# An antibody Fv against a mycobacterial ESAT-6-like protein

The target, an ESAT-6-like protein from Mycobacteriaceae: MSTDITVQFERTRQLAAELDAEAAKVKQILEEETALMADIGGMWSGTASEQFNQQYREWNKEADEEAQALDQLCAAVHAGIDTLNTTESDVAGMFT

The starting heavy and light variable domains: VH: QVQLQESGPGLVAPSQSLSITCTVSGFSLRAYNVNWVRQPPGKGLEWLGMIRADGTTYYNSALKSRLSISKDNSKSQVFLKMNSLHTDDTARYYCARDLLIRMAYWGQGTTLTVSS VL: DIVLTQSPASLSASVGETVTITCRASGNIGWSLAWYQQKQGKSPQLLVYYASILADGVPSRFSGSGSGTQYSLKINSLQPDDFGSYYCQHLGLDSKTFGGGTKLEIK

Modelled complex:
Amino acid sequence: MSTDITVQFERTRQLAAELDAEAAKVKQILEEETALMADIGGMWSGTASEQFNQQYREWNKEADEEAQALDQLCAAVHAGIDTLNTTESDVAGMFT
Amino acid sequence: QVQLQESGPGLVAPSQSLSITCTVSGFSLRAYNVNWVRQPPGKGLEWLGMIRADGTTYYNSALKSRLSISKDNSKSQVFLKMNSLHTDDTARYYCARDLLIRMAYWGQGTTLTVSS
Amino acid sequence: DIVLTQSPASLSASVGETVTITCRASGNIGWSLAWYQQKQGKSPQLLVYYASILADGVPSRFSGSGSGTQYSLKINSLQPDDFGSYYCQHLGLDSKTFGGGTKLEIK
Repeated sequence: MSTDITVQFERTRQLAAELDAEAAKVKQILEEETALMADIGGMWSGTASEQFNQQYREWNKEADEEAQALDQLCAAVHAGIDTLNTTESDVAGMFT
Repeated sequence: QVQLQESGPGLVAPSQSLSITCTVSGFSLRAYNVNWVRQPPGKGLEWLGMIRADGTTYYNSALKSRLSISKDNSKSQVFLKMNSLHTDDTARYYCARDLLIRMAYWGQGTTLTVSS
Repeated sequence: DIVLTQSPASLSASVGETVTITCRASGNIGWSLAWYQQKQGKSPQLLVYYASILADGVPSRFSGSGSGTQYSLKINSLQPDDFGSYYCQHLGLDSKTFGGGTKLEIK
């Protein structure tokens, strides 16, 4: 039914906005953890500090890749919604 | 495409105030931090301050009393204000995006000249 | 605030040489250090982050090393395009200070 299509577009927009908000929260949590770990690294010396810093740096590289992937996912979802909105408008115009 | 662009008055008299705008695109100011950096002619880079995604601000301790950084998330704009300008504040002013200790995206900068 | 001391302040070298620029931190900054290249009239460009990871598009002849308080940027087989200024930066939570810079000039 046409009402069901309209409701699905609106729910999809709502989910896209929720995805944007959750992606932003993940990035800020990663930023907070990076800041905390930099402080810990500054408080230590010796072999344990070197091993900890190396392991955490690798984790932060992976976290940076995840942040970029979240950006790409959000962009793809929004582009898909824009395509659907254009298609829906074009189809509706054909029937008026 | 991540882009940052600075705009400002170009020329300002001493003792006046400066307002420079950084307009961003391709990312959300709710998710990324933005830094301000300046460079006097022929001299090195000087970090001025930043505004984090959550709105928390930090400033260069030597300049803190004269600086204010704010933003408008909905307009994708970050603002740098500096009071009590001196000729020593003549510099190129940059904004740059930051997350996870990585500042990879910089604006082209805008030149401020402080002169009578 | 962390103070970064770069050395040398200027350096002359020929194409094909290998050079090393150093950055000393006033306190332990672990891996929270970046290196930038700035060519005359251009914005700074990120070369290295996390002390040793090359940014996208940076040639492998650049390498960063160090941890704690001592850091180095090494440029192997200098090319004409490598001449310019180089800066280290501490990327702290509440402060992101730069070193004083190193000007790399053609001999």

The site was mostly helical. The heavy chain faced target Ala24 to Thr34 and the stretch from Ala63 to Asp71, a surface rich in carboxylates. The light chain lay against target Ala35, Gly42, Asn53, Tyr56, Arg57 and Asn60. Residues are numbered sequentially along each chain, not by an antibody convention.

Every structure and binding outcome here was computed, and none was measured. Each round was compared with the parent, the best design up to that point.

## Round 1: heavy Asn33Glu

The mutation heavy Asn33Glu caused a large decline in predicted binding. Asn33, in CDR-H1, had only grazed target Gln28 and Glu31, and the mutant could not be placed with confidence. A new carboxylate so near target Glu31 was probably repelled. The parent was kept.

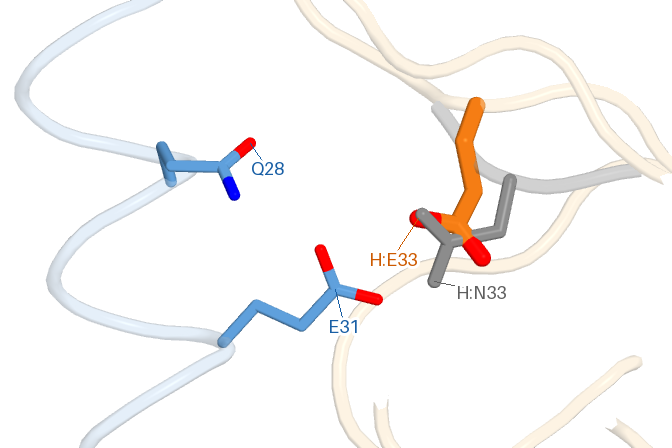
Heavy Asn33Glu beside target Gln28 and Glu31, with the old side chain gray, the new one orange and target residues blue. Each close-up shows one of several predicted models, with close polar atoms joined by dashes; the description keeps to bonds found in a majority of the models.

## Round 2: light Tyr50Val and Ser52Ala

Here light Tyr50Val and Ser52Ala kept predicted binding about steady. In CDR-L2, position 50 moved from target Arg57 and Asn60 to Tyr56, while position 52 lost its hydrogen bond to Arg57. New contacts from heavy Arg102 to target Asn60 and Asp64 may have compensated. Neither mutation was retained.

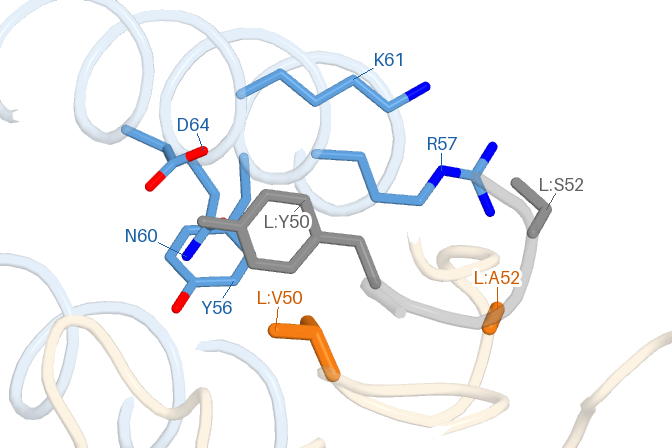
Light Tyr50Val and Ser52Ala near target Tyr56, Arg57 and Asn60.

## Round 3: heavy Tyr32Arg and Leu100Tyr

With heavy Tyr32Arg and Leu100Tyr, modelled engagement was reduced. Tyr32 had hydrogen-bonded to target Asp71, and Leu100, in CDR-H3, had nestled among target Leu30, Glu31, Ala63 and Asp64. No reliable pose emerged, so the contacts could not show which replacement mattered. Both were dropped.

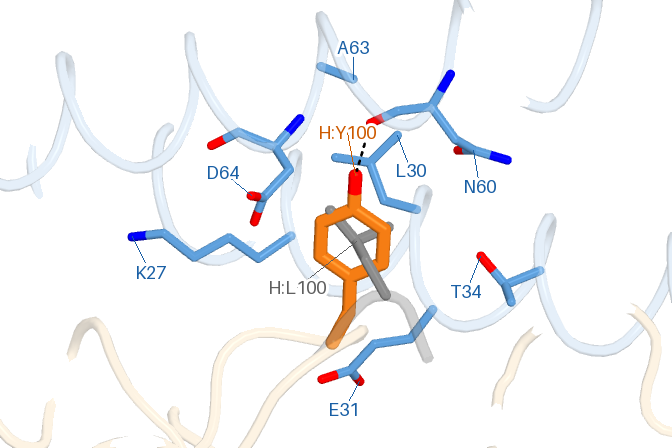
Heavy Leu100Tyr among target Leu30, Glu31, Ala63 and Asp64.

## Round 4: heavy Ala31Ser and Ile101Ser

The pairing of heavy Ala31Ser and Ile101Ser improved predicted binding. Ala31 had touched target Ala24 and Gln28, and Ile101 had rested on Thr34, whereas both serines made only glancing contact. Light Trp31 and Tyr50 now reached target Ala38, suggesting that the Fv had settled differently, perhaps because CDR-H3 was less bulky. This design became the parent.

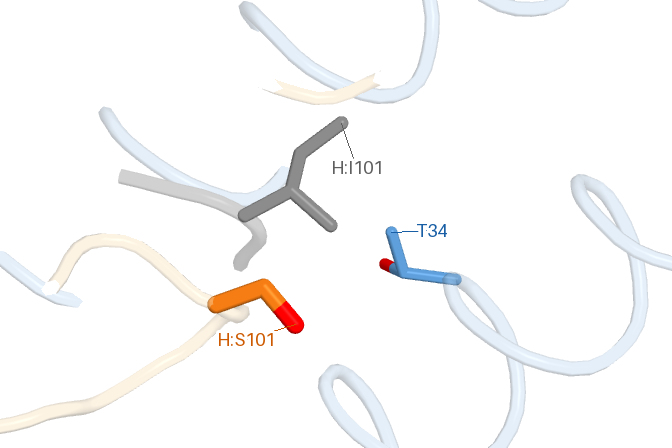
Heavy Ile101Ser beside target Thr34.

## Round 5: heavy Leu100Val

The single change heavy Leu100Val brought a steep decline in computed binding. Leucine had lain against target Leu30, Glu31 and Ala63, with a backbone hydrogen bond to Glu31, and the valine mutant had no dependable pose. Shorter and branched nearer the backbone, valine probably could not fill the same space. Leucine stayed.

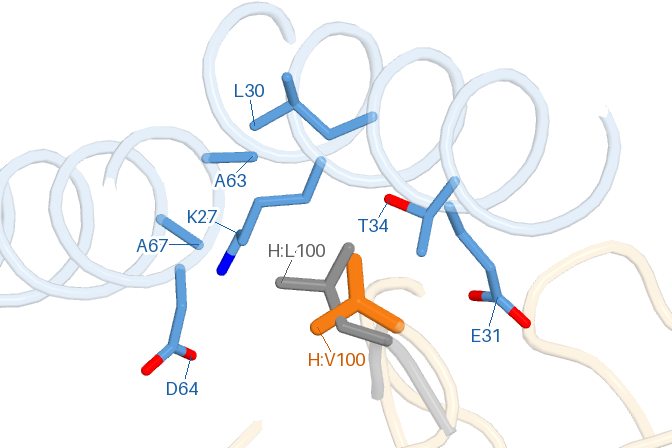
Heavy Leu100Val near target Leu30, Glu31 and Ala63.

## Round 6: heavy Leu100Phe and light Tyr50Phe

Here heavy Leu100Phe and light Tyr50Phe lowered predicted binding. Phe100 kept the leucine's contacts and added target Asp64 and Ala67, while Phe50 touched Thr34, Ala38 and Tyr56 just as tyrosine had. The contacts did not explain the loss, although a rigid ring may have fitted poorly at heavy position 100. The pair was discarded.

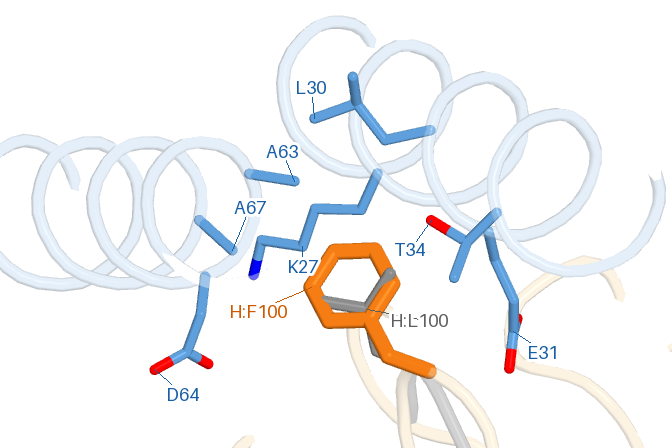
Heavy Leu100Phe among target Leu30, Glu31, Ala63, Asp64 and Ala67.

## Round 7: heavy Arg102Gln

With heavy Arg102Gln, modelled engagement was comparable to the parent's. A salt bridge from CDR-H3 to target Asp64 became a hydrogen bond to the same residue, so a neutral donor apparently sufficed. Arginine remained in the parent.

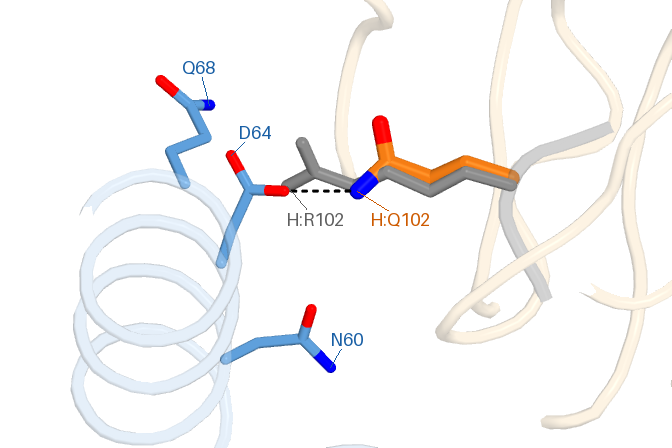
Heavy Arg102Gln beside target Asn60 and Asp64.

## Round 8: heavy Arg30Leu and light Tyr50Ile

Together, heavy Arg30Leu and light Tyr50Ile improved predicted binding. Heavy position 30 merely brushed target Ala24 before and after. Light position 50 left target Thr34 and Ala38, kept Tyr56, and gained Arg57 and Asn60, including a backbone hydrogen bond to Arg57.

Heavy Ser31 also gained a hydrogen bond to target Lys27, though heavy Arg52 lost its salt bridge to Glu32. The contact changes centred on Ile50, but its effect was not isolated. Both mutations were carried forward.

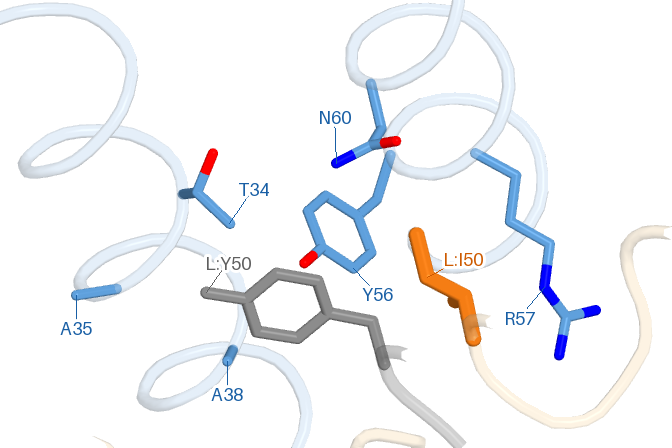
Light Tyr50Ile near target Thr34, Ala38, Tyr56, Arg57 and Asn60.

## Round 9: light Trp31Ile

The mutation light Trp31Ile produced an improvement in computed binding. In CDR-L1, tryptophan had spread over target Gly41, Ser49, Phe52, Asn53 and Tyr56. Isoleucine covered a tighter patch of Asn53, Tyr56 and Arg57, and heavy Ser31 gained a backbone hydrogen bond to target Gln28. The compact side chain may have let both chains seat better, and it was retained.

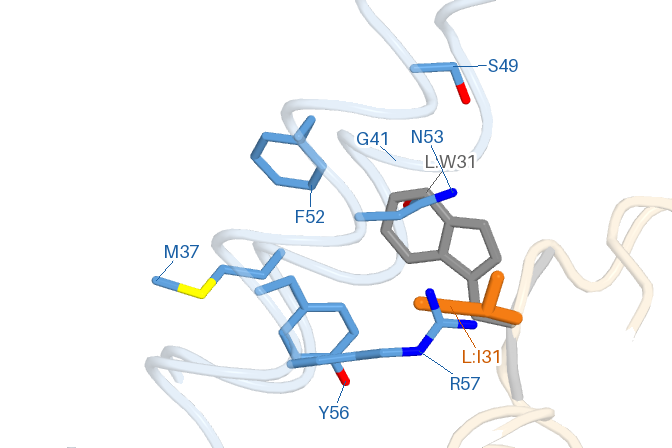
Light Trp31Ile near target Phe52, Asn53, Tyr56 and Arg57.

## Round 10: heavy Tyr32Glu, heavy Leu99Tyr and light Ile31Leu

Here heavy Tyr32Glu, heavy Leu99Tyr and light Ile31Leu lowered predicted binding. Glu32 formed a salt bridge with target Lys27, but replaced a hydrogen bond to Asp71 with a close approach of like charges. Tyr99 added target Ala67 and a hydrogen bond to the Lys27 backbone, while light Leu31 kept the isoleucine's contacts. Repulsion from Asp71 was a plausible cause, and the parent stood.

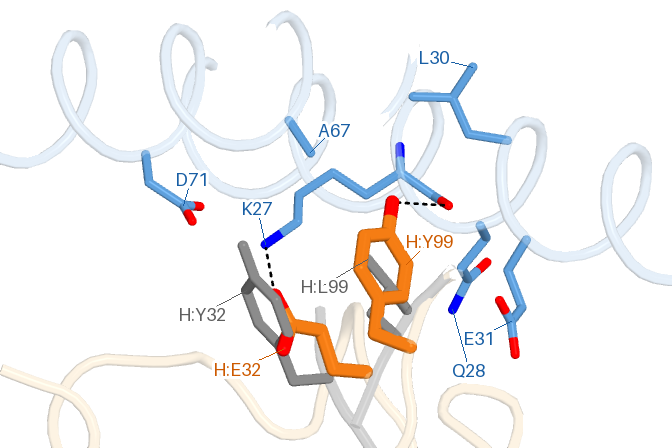
Heavy Leu99Tyr and Tyr32Glu near target Lys27, Glu31, Ala67 and Asp71.

## Round 11: heavy Leu100Ser

With heavy Leu100Ser, modelled engagement was greatly reduced. Serine touched target Thr34 and kept a backbone hydrogen bond to Asn60, but gave up Leu30, Ala63, Asp64 and the bond to Glu31. Heavy Ser31 and Ala53 also lost target Gln28. As with valine, the side chain seemed too short to anchor the loop, and leucine was kept.

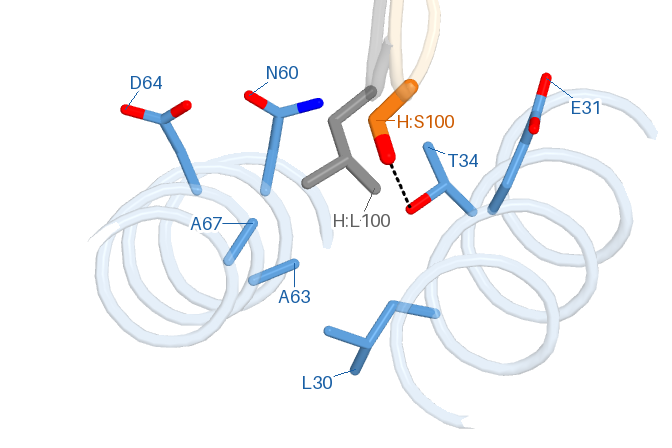
Heavy Leu100Ser among target Leu30, Thr34, Asn60 and Ala63.

## Round 12: heavy Ser31Leu and Ser101Asn

The combination of heavy Ser31Leu and Ser101Asn impaired predicted binding. Leu31 lay on target Ala23, Ala24 and Lys27 without the serine's hydrogen bonds to Lys27 and Gln28, whereas Asn101 preserved a hydrogen bond to target Tyr56. Heavy Tyr32 and Ala53 lost packing too, so leucine may have pushed the neighbouring loops away. Both serines stayed.

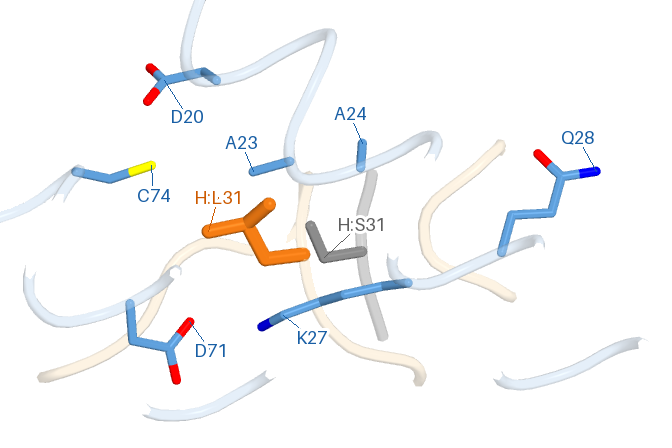
Heavy Ser31Leu near target Ala23, Ala24, Lys27 and Gln28.

## Round 13: heavy Leu99Gln and light Ile31Trp

Introducing heavy Leu99Gln and light Ile31Trp led to a large decline in computed binding, with no trustworthy pose. Leu99 had packed against target Lys27 and Glu31, and light Ile31 against Asn53, Tyr56 and Arg57. Restoring tryptophan undid an earlier gain, and polar glutamine may have added to the cost. Neither was kept.

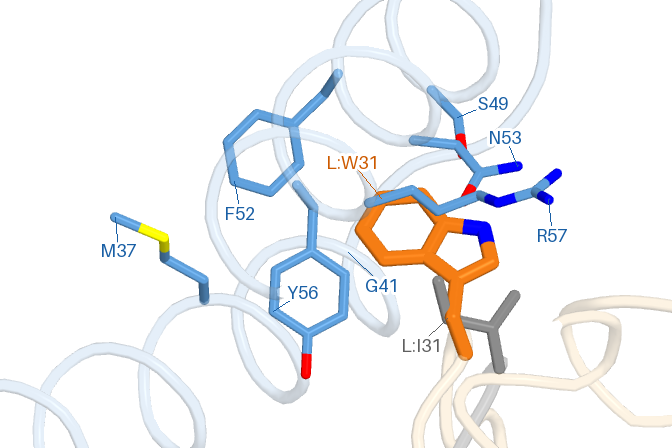
Light Ile31Trp near target Asn53, Tyr56 and Arg57.

## Round 14: heavy Asp54Ser, heavy Leu99Tyr and light Ser52Asp

Here heavy Asp54Ser, heavy Leu99Tyr and light Ser52Asp raised predicted binding. Asp54, in CDR-H2, had made no stable contact, and serine removed its charge while skimming target Gln28 and Glu32. Tyr99 retained target Lys27 and Glu31, again adding Ala67 and a hydrogen bond to the Lys27 backbone. Light Asp52 turned a hydrogen bond to target Arg57 into a salt bridge.

Heavy Arg52 regained target Glu32, although heavy Ser31 lost its hydrogen bonds and Tyr32 its packing on Asp71. Better charge matching and fuller packing could both have contributed. All three mutations entered the parent.

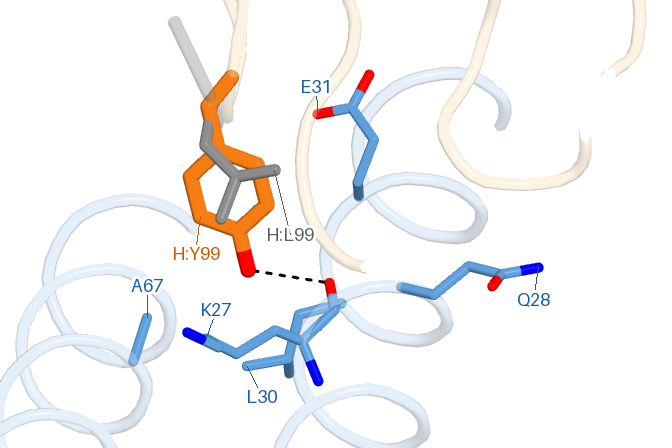
Heavy Leu99Tyr near target Lys27, Glu31 and Ala67.

## Round 15: heavy Arg52Lys and light Leu93Ser

With heavy Arg52Lys and light Leu93Ser, modelled engagement was essentially unchanged. Arginine had bridged target Glu31 and Glu32, while lysine reached only Glu32. In CDR-L3, serine exchanged a faint contact with target Ala35 for a hydrogen bond to Asp39. The effects may have cancelled, or both may have been small, and the parent was retained.

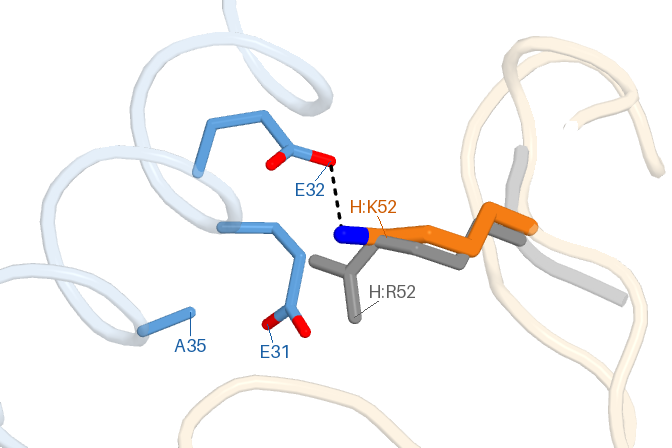
Heavy Arg52Lys beside target Glu31 and Glu32.

## Round 16: heavy Tyr99Arg

On its own, heavy Tyr99Arg impaired predicted binding. Arginine formed salt bridges with target Asp64 and Asp71, but abandoned the tyrosine's contacts with Lys27, Glu31 and Ala67. Heavy Asn33 and Arg52 also lost target Glu31. Exposed ion pairs apparently could not replace the ring's packing, and tyrosine stayed.

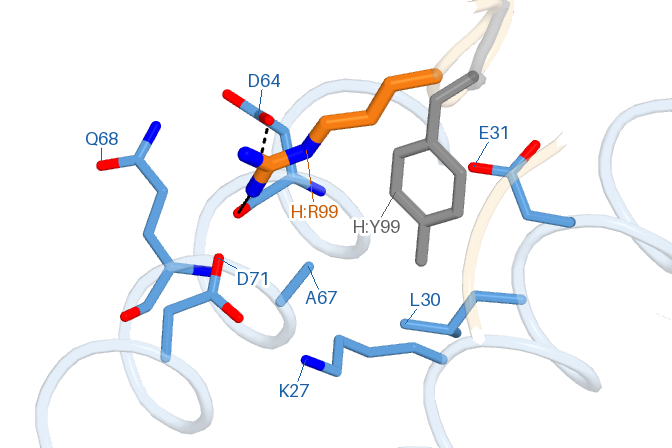
Heavy Tyr99Arg among target Lys27, Glu31, Asp64, Ala67 and Asp71.

## Round 17: heavy Ser31Thr and Arg102Gly

The mutations heavy Ser31Thr and Arg102Gly brought a decline in computed binding. Threonine rested on target Lys27 as serine had, but glycine lost the hydrogen bond to Asn60 and the salt bridge to Asp64. Heavy Ser101 also lost target Tyr56. Since glutamine had been tolerated at position 102, the absence of a polar side chain or added loop flexibility seemed the likelier cause. Both were rejected.

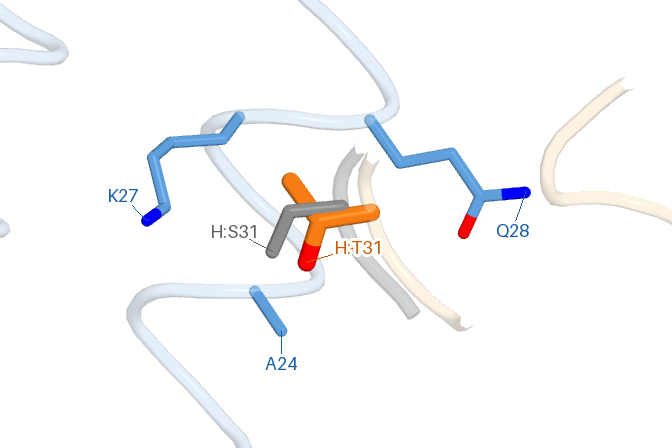
Heavy Ser31Thr near target Ala24, Lys27 and Gln28.

## The resulting design

The best design came from round 14. It carried heavy Arg30Leu, Ala31Ser, Asp54Ser, Leu99Tyr and Ile101Ser, with light Trp31Ile, Tyr50Ile and Ser52Asp. Its predicted binding was far better than the starting design's, although the modelled interface was only moderately certain.

Its sequences: VH: QVQLQESGPGLVAPSQSLSITCTVSGFSLLSYNVNWVRQPPGKGLEWLGMIRASGTTYYNSALKSRLSISKDNSKSQVFLKMNSLHTDDTARYYCARDYLSRMAYWGQGTTLTVSS VL: DIVLTQSPASLSASVGETVTITCRASGNIGISLAWYQQKQGKSPQLLVYIADILADGVPSRFSGSGSGTQYSLKINSLQPDDFGSYYCQHLGLDSKTFGGGTKLEIK

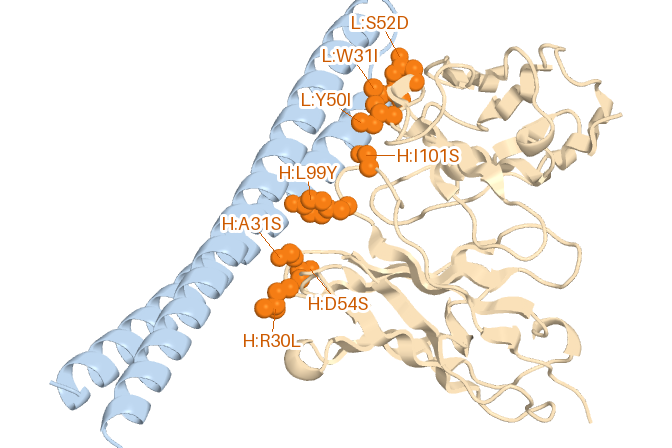
The final complex, with the target pale blue, the binder pale orange and side chains that differ from the start as orange spheres.

## What the predictions favored

The predictions favored an interface built around CDR-H3. Heavy position 100 needed leucine against target Leu30, Thr34, Ala63 and Asp64. Shorter residues were very costly, and both designs with a ring there fared worse, though each had a second mutation. Heavy position 99 suited a side chain that packed along target Lys27 and Glu31, with tyrosine preferred to arginine. Position 102 accepted either arginine or glutamine as a donor to target Asp64.

Around this core, the better designs had small serines at heavy positions 31 and 101, and compact isoleucines at light positions 31 and 50 against target Tyr56. Of these, only light Ile31 was tested alone. The favored charges were a base at heavy position 52 facing target Glu31 and Glu32, and an acid at light position 52 facing target Arg57.

The models argued against an acid at heavy position 33, and less directly at 32 and 54, all near target carboxylates. They also disfavored tryptophan at light position 31, and trading close packing at heavy position 99 for extra salt bridges.